# Mutating a nanobody against a Tabrizicola Hpt domain

The target is an Hpt domain-containing protein from Tabrizicola.

Target sequence: MQRIDPLPHRFDRDRFLRLIELVGPEMAPTLLAQLVADLGDCNRRMTAGCETADWALLRETSHDLIALGGSCGAMELQDLAQQLNSAAHEQDHGGLERLAPVVASQITALLALIRATPETGPVPW

Starting nanobody, numbered sequentially along the chain: QVQLQESGGGLVQPGGSLRLSCAASGTLVFILNMGWYRQAPGKERELVASIDFDGDTDYAESVEGRFTISRDNVKNTLYLQMNSLKPEDTAMYYCRDYLGRSWGQGTQVTVSS

Backbone model:
């Protein structure tokens, strides 16, 4: 494994590795695939919510991102998702415009990290 | 896909106790970050308690000290132990799996004299 994309900001490596260890080697591939699917879905839902000013969709999506970020050790993503949730509650268009690209960037970084995570053996990141 | 089934609700007198269960089933049984919510008639659904995979818990102020959330990863089951119940706790109680975007069907808790 040579080079990967930039890591998520404020990534808690031990928390993510504990999550993988908790589910065990039999279920880890299923967990990793589920995380990729859920993060991708959240990114798509955020994009759609921003395009249509769908505040309910944005509140739901940001709640999902808070949980995903926290579970994966992506602490900056979790904080940004909390801010996105607040912006959606306040219907803050300016806040949404500022936050959405940064949230998307952190989702992309986390996806790259998850995809680079081997089922067994040492991590390259 | 995770499917959720709540149980353990019922009618109880003030000061009584109940233990709610939420069984996760299906082809994927991950209990990574889960929570209990409740909805009283005419009110919005509110978070009651949550637990992450690391075991860190959080509680609504109205239930702290009286309710305890816990998880059995072998049985893939989430629990809510409710002690010192009050009429204000009367609601439909739901569990939710944040990673699977799943809600359970709910279990009714009624606290009345």
């Amino acid at each position: 494994m040579q080079r990967i994309d930039p890591l998520p900001h404020r990534f808690d490596r031990d928390r993510f590795l504990r999550l993988i260890e908790l589910v065990g080697p039999e279920m880890a591939p299923t967990l990793l695939a589920q995380l990729v699917a859920d993060l991708g879905d959240c990114n798509r839902r955020m994009t759609a919510g921003c395009e249509t000013a769908d505040w309910a969709l944005l509140r739901e999506t940001s709640h999902d991102l808070i949980a995903l970020g926290g579970s994966c050790g992506a602490m900056e993503l979790q904080d940004l998702a909390q801010q996105l949730n607040s912006a959606a509650h306040e219907q803050d268009h300016g806040g949404l415009e500022r936050l959405a690209p940064v949230v998307a960037s952190q989702i992309t970084a986390l996806l790259a990290l998850i995809r680079a995570t081997p089922e067994t053996g040492p991590v390259p990141w | 896909q995770v499917q959720l089934q709540e149980s353990g609700g019922g009618l109880v007198q003030p000061g009584g106790s109940l233990r709610l269960s939420c069984a996760a089933s299906g082809t994927l049984v991950f209990i990574l970050n889960m929570g209990w919510y409740r909805q009283a008639p005419g009110k919005e659904r509110e978070l009651v308690a949550s637990i992450d995979f690391d075991g860190d818990t959080d509680y609504a102020e109205s239930v702290e000290g009286r309710f305890t959330i816990s998880r059995d990863n072998v049985k893939n089951t989430l629990y809510l132990q409710m002690n010192s119940l009050k009429p204000e706790d009367t609601a439909m109680y739901y569990c939710r799996d944040y990673l699977g975007r799943s809600w359970g069907q709910g279990t009714q808790v009624t606290v009345s004299s």

Every structure and binding outcome here is a computed prediction, not a laboratory measurement.

## 1. L28F, F30L and R96G

Problem: Say we engineer L28F, F30L and R96G into the binder. Is the prediction a gain, a loss or no real change in binding?

Solution: A loss, so the starting design remains the running best. In it, L28 of CDR1 rests on target M27, F30 has no steady contact, and R96 of CDR3 forms a salt bridge with target D64. The candidate cannot be placed reliably. Glycine cannot keep that bridge, but any of the three mutations could be responsible.

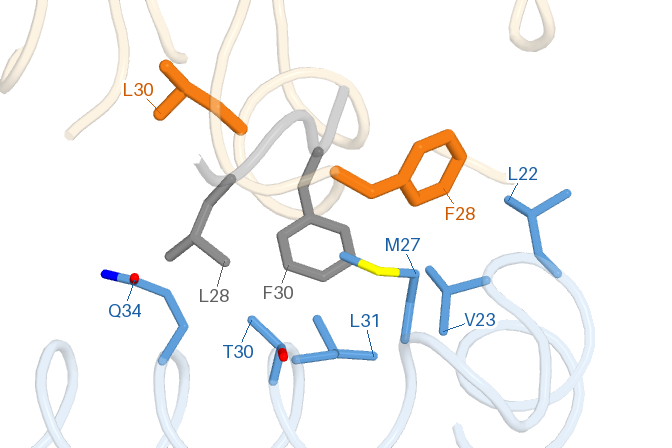
L28F and F30L near target M27, T30 and L31, overlaid on the earlier pose, with old side chains gray, new ones orange and target residues blue. Dashes in these pictures mark polar contacts in a single prediction; the text follows the consensus of the predictions, so the two can differ.

## 2. F30I

Problem: Does the F30I candidate gain or lose predicted affinity for the target?

Solution: It loses affinity in the model and is dropped. Its position on the target becomes uncertain, although F30 has no stable contact to give up. The contacts do not explain this result.

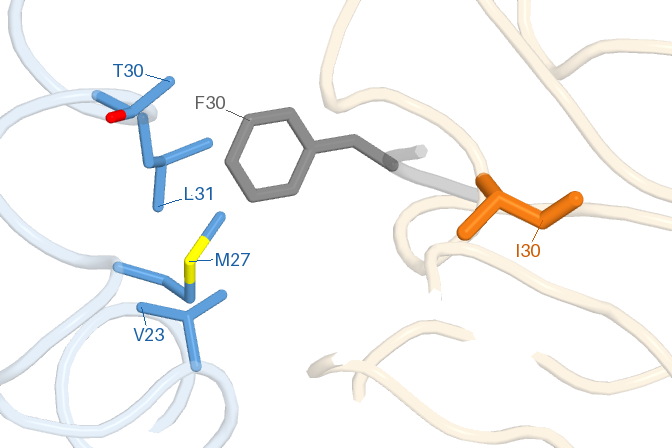
F30I near target V23, M27, T30 and L31.

## 3. L32Y

Problem: Is L32Y expected to harm binding?

Solution: Yes, it is likely harmful, and we keep leucine. L32 in CDR1 sits against target L19, while the tyrosine candidate finds no dependable binding mode. A large ring may fit this greasy patch poorly.

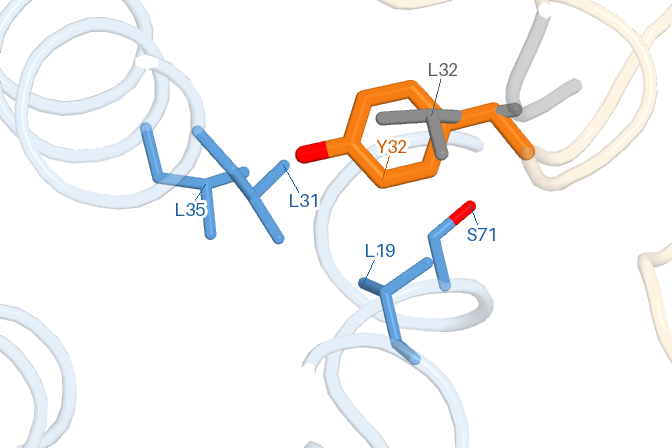
L32Y near target L19, L31, L35 and S71.

## 4. F53Y

Problem: Suppose we introduce F53Y. Should we expect a gain, a loss or no real change?

Solution: A predicted loss, so phenylalanine stays. F53 in CDR2 nestles among target R15, R18, L19, L22 and S71. Tyrosine adds only a hydroxyl, yet the pose becomes unreliable, perhaps because that polar group is costly to bury near the leucines.

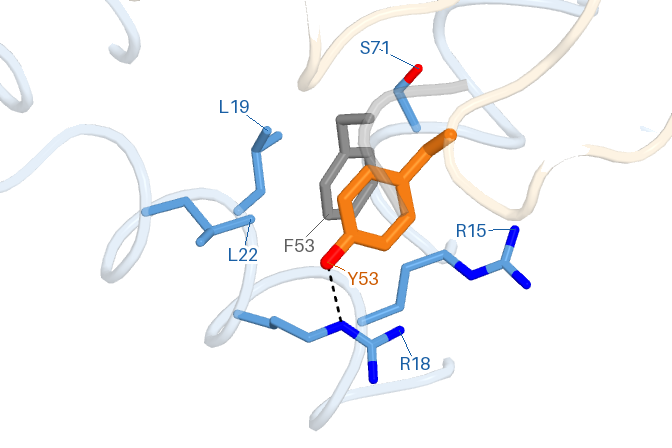
F53Y beside target R15, R18, L19, L22 and S71.

## 5. R101D

Problem: Does modelled affinity rise or fall with R101D?

Solution: It falls, and the mutation is discarded. R101 in CDR3 makes salt bridges with target D38 and D41, despite lying near the positive target R45. With aspartate, no convincing complex emerges. Reversing the charge probably turns two attractions into repulsions.

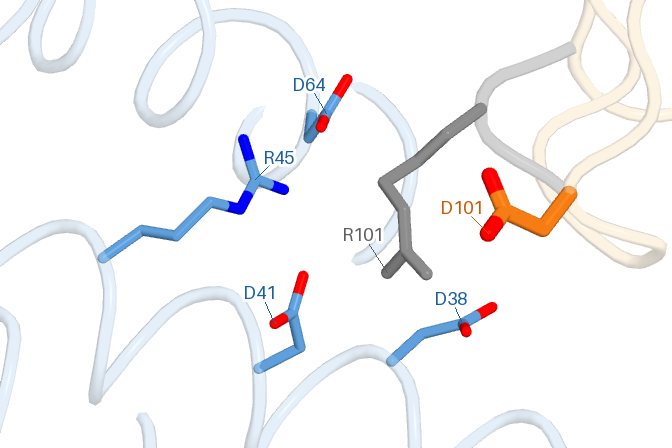
R101D near target D38, D41 and R45.

## 6. V29R, F30I and Y98F

Problem: Are V29R, F30I and Y98F together likely to hurt predicted binding?

Solution: No, they are likely very beneficial, and this candidate becomes the running best. In CDR1, positions 29 and 30 go from having no steady contact to R29 grazing target M27 and I30 leaning on target L22. In CDR3, F98 keeps the tyrosine's contact with target A67 and adds D64.

Binder N33 also gains a hydrogen bond to target S71, and binder R45 pairs with target E60, though binder R96 now lies near the like-charged target R45. No single mutation can take the credit. F30I alone was unfavorable, so its effect may depend on its companions.

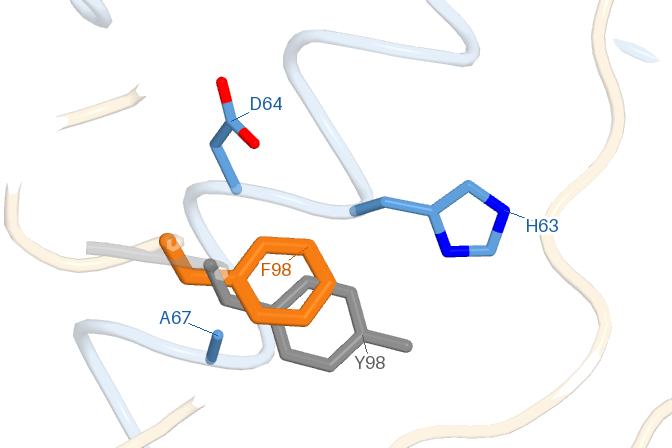
Y98F beside target H63, D64 and A67.

## 7. L28V, D54S and L99M

Problem: Say we add L28V, D54S and L99M to the running best. Is the forecast a gain, a loss or no real change?

Solution: No real change, so none is carried forward. L28 lies against target M27, T30 and L31, whereas V28 only brushes the first two. S54 gives up the aspartate's salt bridges to target R15 and R18. M99 trades contacts with target Q34 and L35 for D38, D64 and L68.

The binder shifts, pairing its R29 with target D38 but losing salt bridges to target R59 and E60. Gains and losses may roughly cancel.

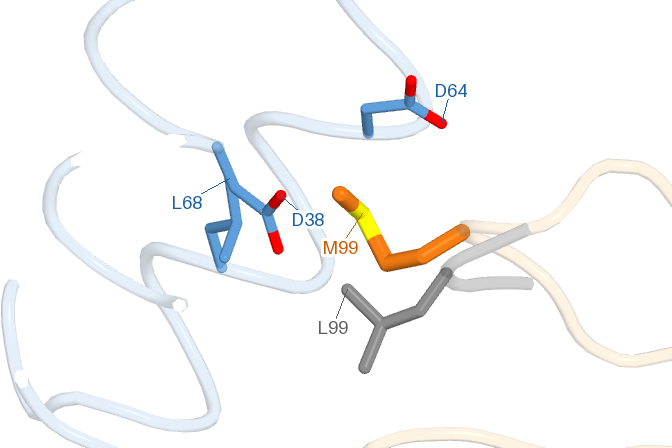
L99M near target D38, D64 and L68, with the old binder overlaid on the new pose.

## 8. D52Q, D54S and R96L

Problem: Does a candidate with D52Q, D54S and R96L gain or lose computed affinity?

Solution: It loses affinity in the prediction and is set aside. In CDR2, D52 has no steady contact, Q52 makes only glancing ones, and S54 again forfeits the bridges to target R15 and R18. L96 loses the bridge to target D64 and gains nothing, while the binder shifts much as before. D54S also appeared in the neutral candidate, which casts some suspicion on the other two mutations.

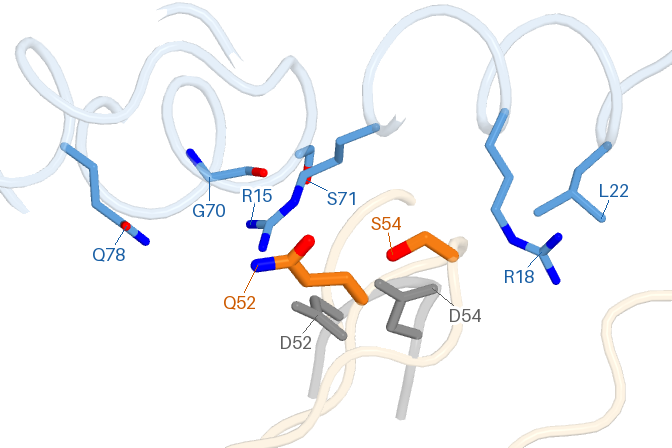
D54S and D52Q near target R15, R18, L22 and S71.

## 9. L99G

Problem: Is L99G predicted to be harmful to binding?

Solution: No, it is likely beneficial, and it joins the running best. L99 in CDR3 touches target L35 and makes a backbone hydrogen bond to target Q34. G99 instead bonds through its backbone to target D64.

The binder shifts: R29 lies along target Q34 and forms a salt bridge with D38, I30 moves from target L22 to M27, and L28 leaves target M27 and L31. The previous two candidates made similar R29 and I30 contacts without improving, so these cannot be the whole story. Glycine's small size and flexibility may let the loop settle closer to the target.

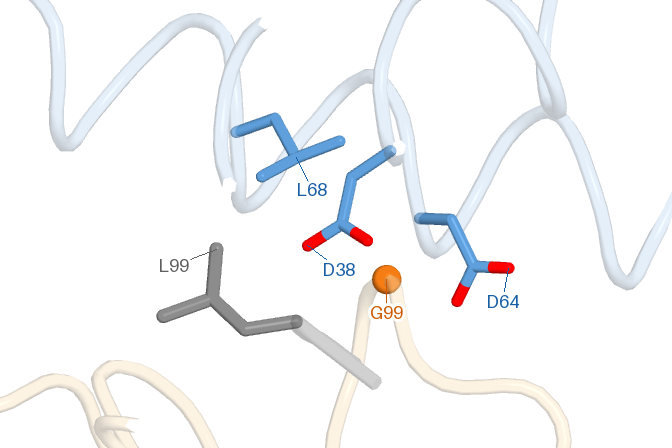
L99G near target D38, D64 and L68, with the old binder overlaid on the new pose.

## 10. R96W, F98K and R101S

Problem: Suppose we introduce R96W, F98K and R101S. Does the model give a gain, a loss or no real change?

Solution: A large loss, and the running best stands. R96 and R101 pair with target D64 and D41, while F98 covers target H63 and A67. The candidate removes both arginines and the ring between them, and no trustworthy pose remains. Their separate costs are unknown.

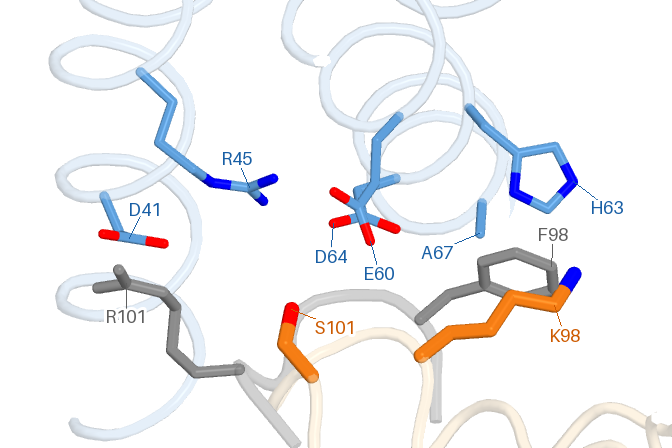
F98K and R101S near target D41, H63, D64 and A67.

## 11. L32K, F53L and F98S

Problem: Does predicted affinity go up or down with L32K, F53L and F98S?

Solution: It goes down sharply, so we keep none of them. L32 touches target L19 and L31, F53 touches target L22, and F98 touches target H63 and A67. The candidate has no well-defined placement. Putting a charge among leucines while removing two rings plausibly spoils the hydrophobic packing.

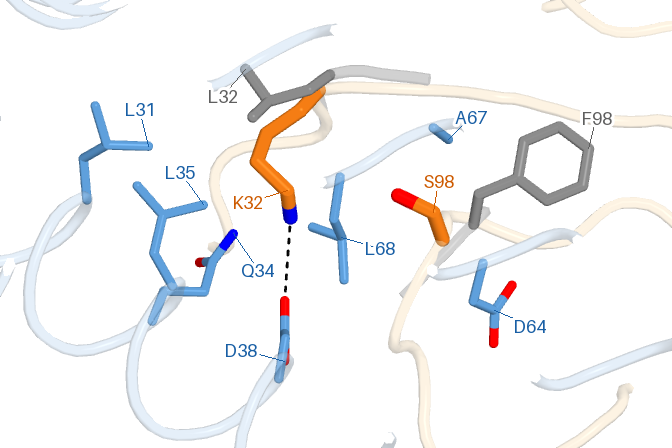
L32K and F98S near target L31, L35, A67 and L68.

## 12. R29G, N33H and F53I

Problem: Are R29G, N33H and F53I expected to harm binding?

Solution: Yes, likely very harmful, and they are dropped. G29 loses the arginine's hold on target Q34 and D38. H33 still touches target A67 but lacks the asparagine's hydrogen bonds to the A67 backbone and S71. I53 keeps the contact with target L22. Binder G99's bond to target D64 also goes, so lost polar contacts are a reasonable suspect.

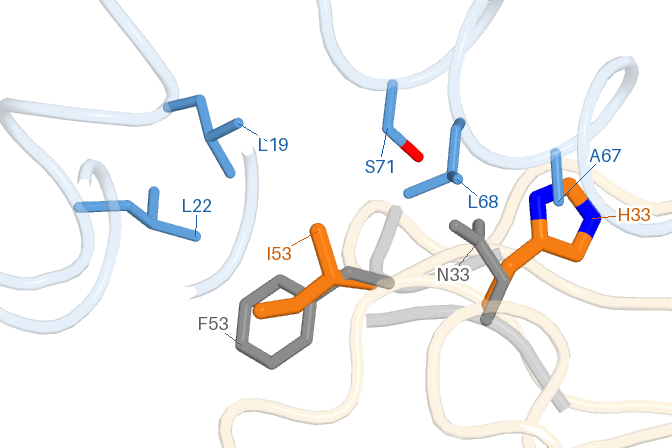
N33H and F53I beside target L22, A67 and S71.

## 13. R29N, I30Q and R101L

Problem: Say we build in R29N, I30Q and R101L. Is the computed result a gain, a loss or no real change?

Solution: A large loss, leaving the running best as it is. R29 and R101 bridge to target D38 and D41. I30 fits against target M27, T30 and L31, with a backbone hydrogen bond to Q34. The candidate cannot be positioned with confidence, possibly because it removes two charge pairs and makes a greasy contact polar.

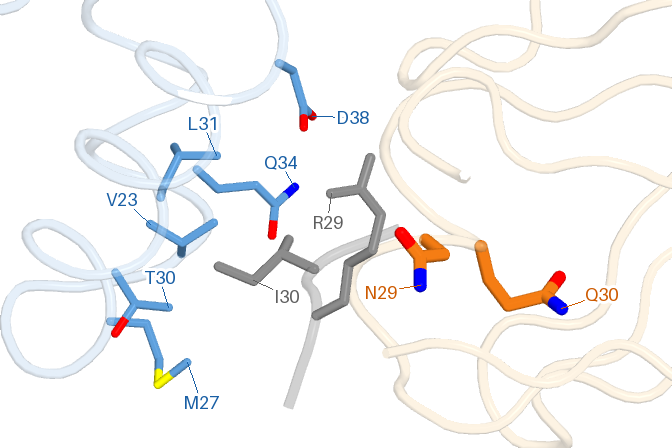
I30Q and R29N near target M27, L31, Q34 and D38, overlaid on the earlier pose.

## 14. R96F, F98L and G100Y

Problem: Does a candidate with R96F, F98L and G100Y gain or lose modelled affinity?

Solution: It loses a great deal in the model and is discarded. No reliable complex forms after these CDR3 mutations. F96 cannot replace the salt bridge to target D64, L98 offers no flat ring to target H63, and tyrosine adds bulk where G100 just skims D64. Any of these could contribute.

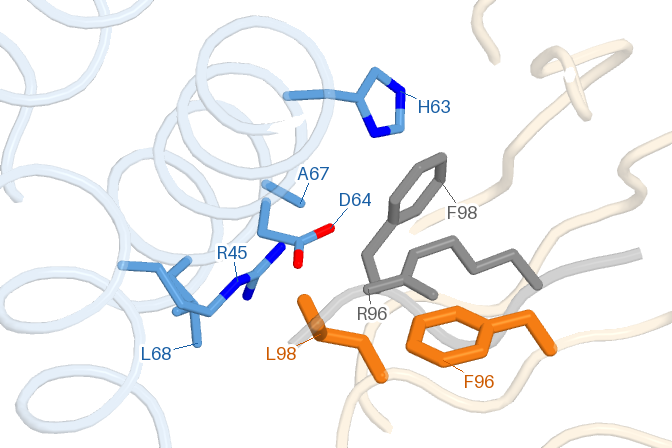
F98L and R96F near target H63, D64 and A67.

## 15. L32F, N33D and R96I

Problem: Are L32F, N33D and R96I likely to damage predicted binding?

Solution: Yes, severely, so none is kept. The pose is uncertain, but the old contacts suggest reasons. F32 brings a ring to target L19 and L31, and I96 cannot pair with target D64. Aspartate at 33 lacks the amide NH₂ that asparagine can offer to the backbone of target A67.

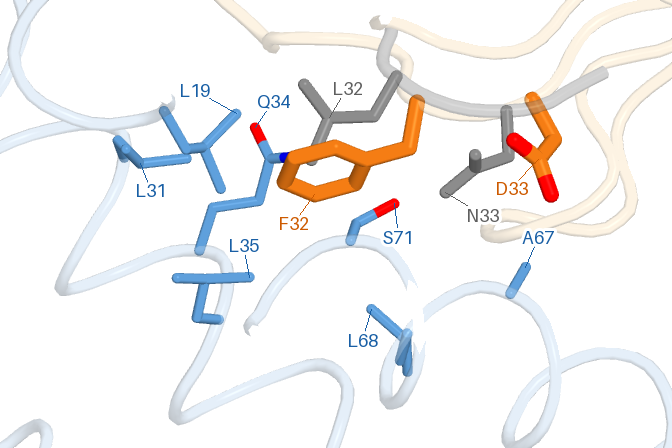
L32F and N33D near target L19, L31, A67 and S71.

## 16. I30F, N33A and F98Y

Problem: Suppose we make I30F, N33A and F98Y. Is the prediction a gain, a loss or no real change?

Solution: A large loss, and the running best holds. F30 retains none of the isoleucine's contacts, and A33 touches target A67 without either hydrogen bond. Y98 leaves target H63, keeps A67, reaches L68 and hydrogen-bonds to D38. Binder L28 and I31 pick up packing too, but the new contacts apparently cannot repay what is lost.

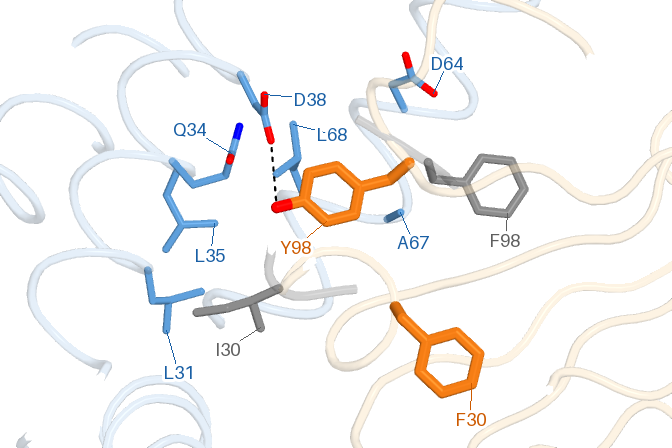
F98Y and I30F near target L31, Q34, D38 and A67.

## 17. F98Y, G99K and G100M

Problem: Does expected affinity rise or fall with F98Y, G99K and G100M?

Solution: It falls steeply in the prediction, so these are left behind. F98 rests on target H63 and A67, and both glycines lie by target D64. The candidate has no clear binding mode. Lysine might seem suited to this acidic surface, but two long side chains may crowd the loop, and the tyrosine could also matter.

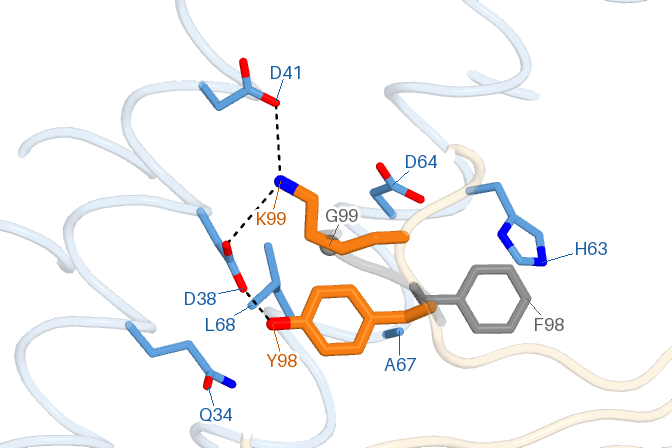
F98Y and G99K near target D38, H63, D64 and A67.

## 18. N33Y

Problem: Is N33Y expected to harm binding?

Solution: Yes, likely very harmful, and asparagine stays. Y33 still touches target A67, but both hydrogen bonds vanish and binder F98 loses target H63. This single mutation suggests that the site needs a compact amide, in keeping with the histidine, aspartate and alanine candidates.

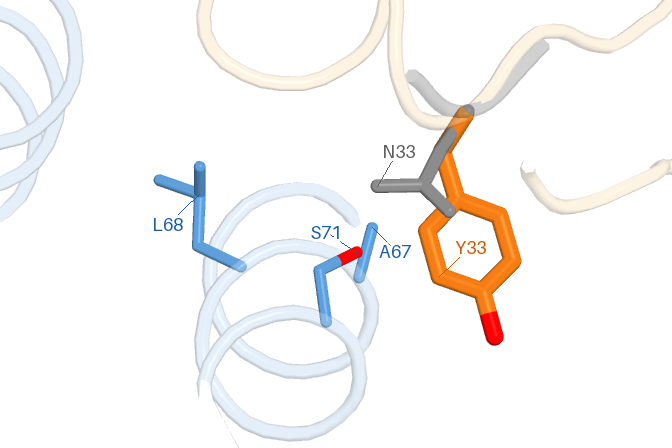
N33Y beside target A67, L68 and S71.

## 19. L32W

Problem: Say we engineer L32W into the binder. Is the modelled result a gain, a loss or no real change?

Solution: A large loss, so leucine is retained. W32 keeps target L19 but swaps L31 for S71. Binder F53 gains target L19, while framework Y37 loses its packing and hydrogen bond with target H63. The bulky ring may unseat a distant part of the interface.

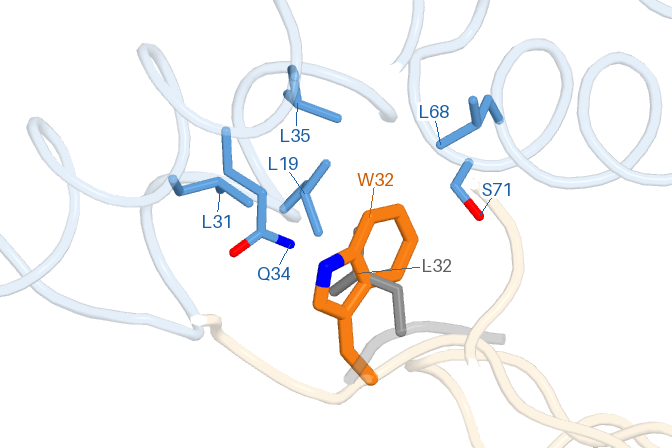
L32W near target L19, L31 and S71.

## What this target wants

The best design overall is candidate 9, which carries V29R, F30I, Y98F and L99G and is predicted to bind far better than the start, with a confidently modelled interface.

Final sequence: QVQLQESGGGLVQPGGSLRLSCAASGTLRIILNMGWYRQAPGKERELVASIDFDGDTDYAESVEGRFTISRDNVKNTLYLQMNSLKPEDTAMYYCRDFGGRSWGQGTQVTVSS

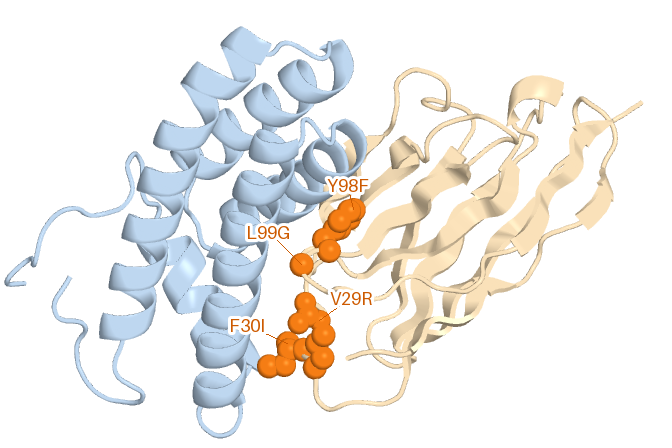
The final complex, with the target pale blue, the binder pale orange and the mutated side chains as orange spheres.

The predictions favor hydrophobic side chains of the right size: binder I30 on target M27, T30 and L31, binder L32 on target L19 and L31, binder F53 on target L22, and binder F98 on target H63 and A67. They also favor binder N33 for its hydrogen bonds to target A67 and S71, and glycine at 99 for a backbone bond to target D64.

Arginines at binder positions 29, 96 and 101 meet target D38, D64 and D41, respectively, though only 101 is tested alone. The framework contributes too, with Y37 and L47 on target H63, E44 paired with target R59, and W103 on target E60.

The clearest things to avoid, according to the single-mutation predictions, are large rings at 32 or 33, tyrosine at 53 and a negative charge at 101.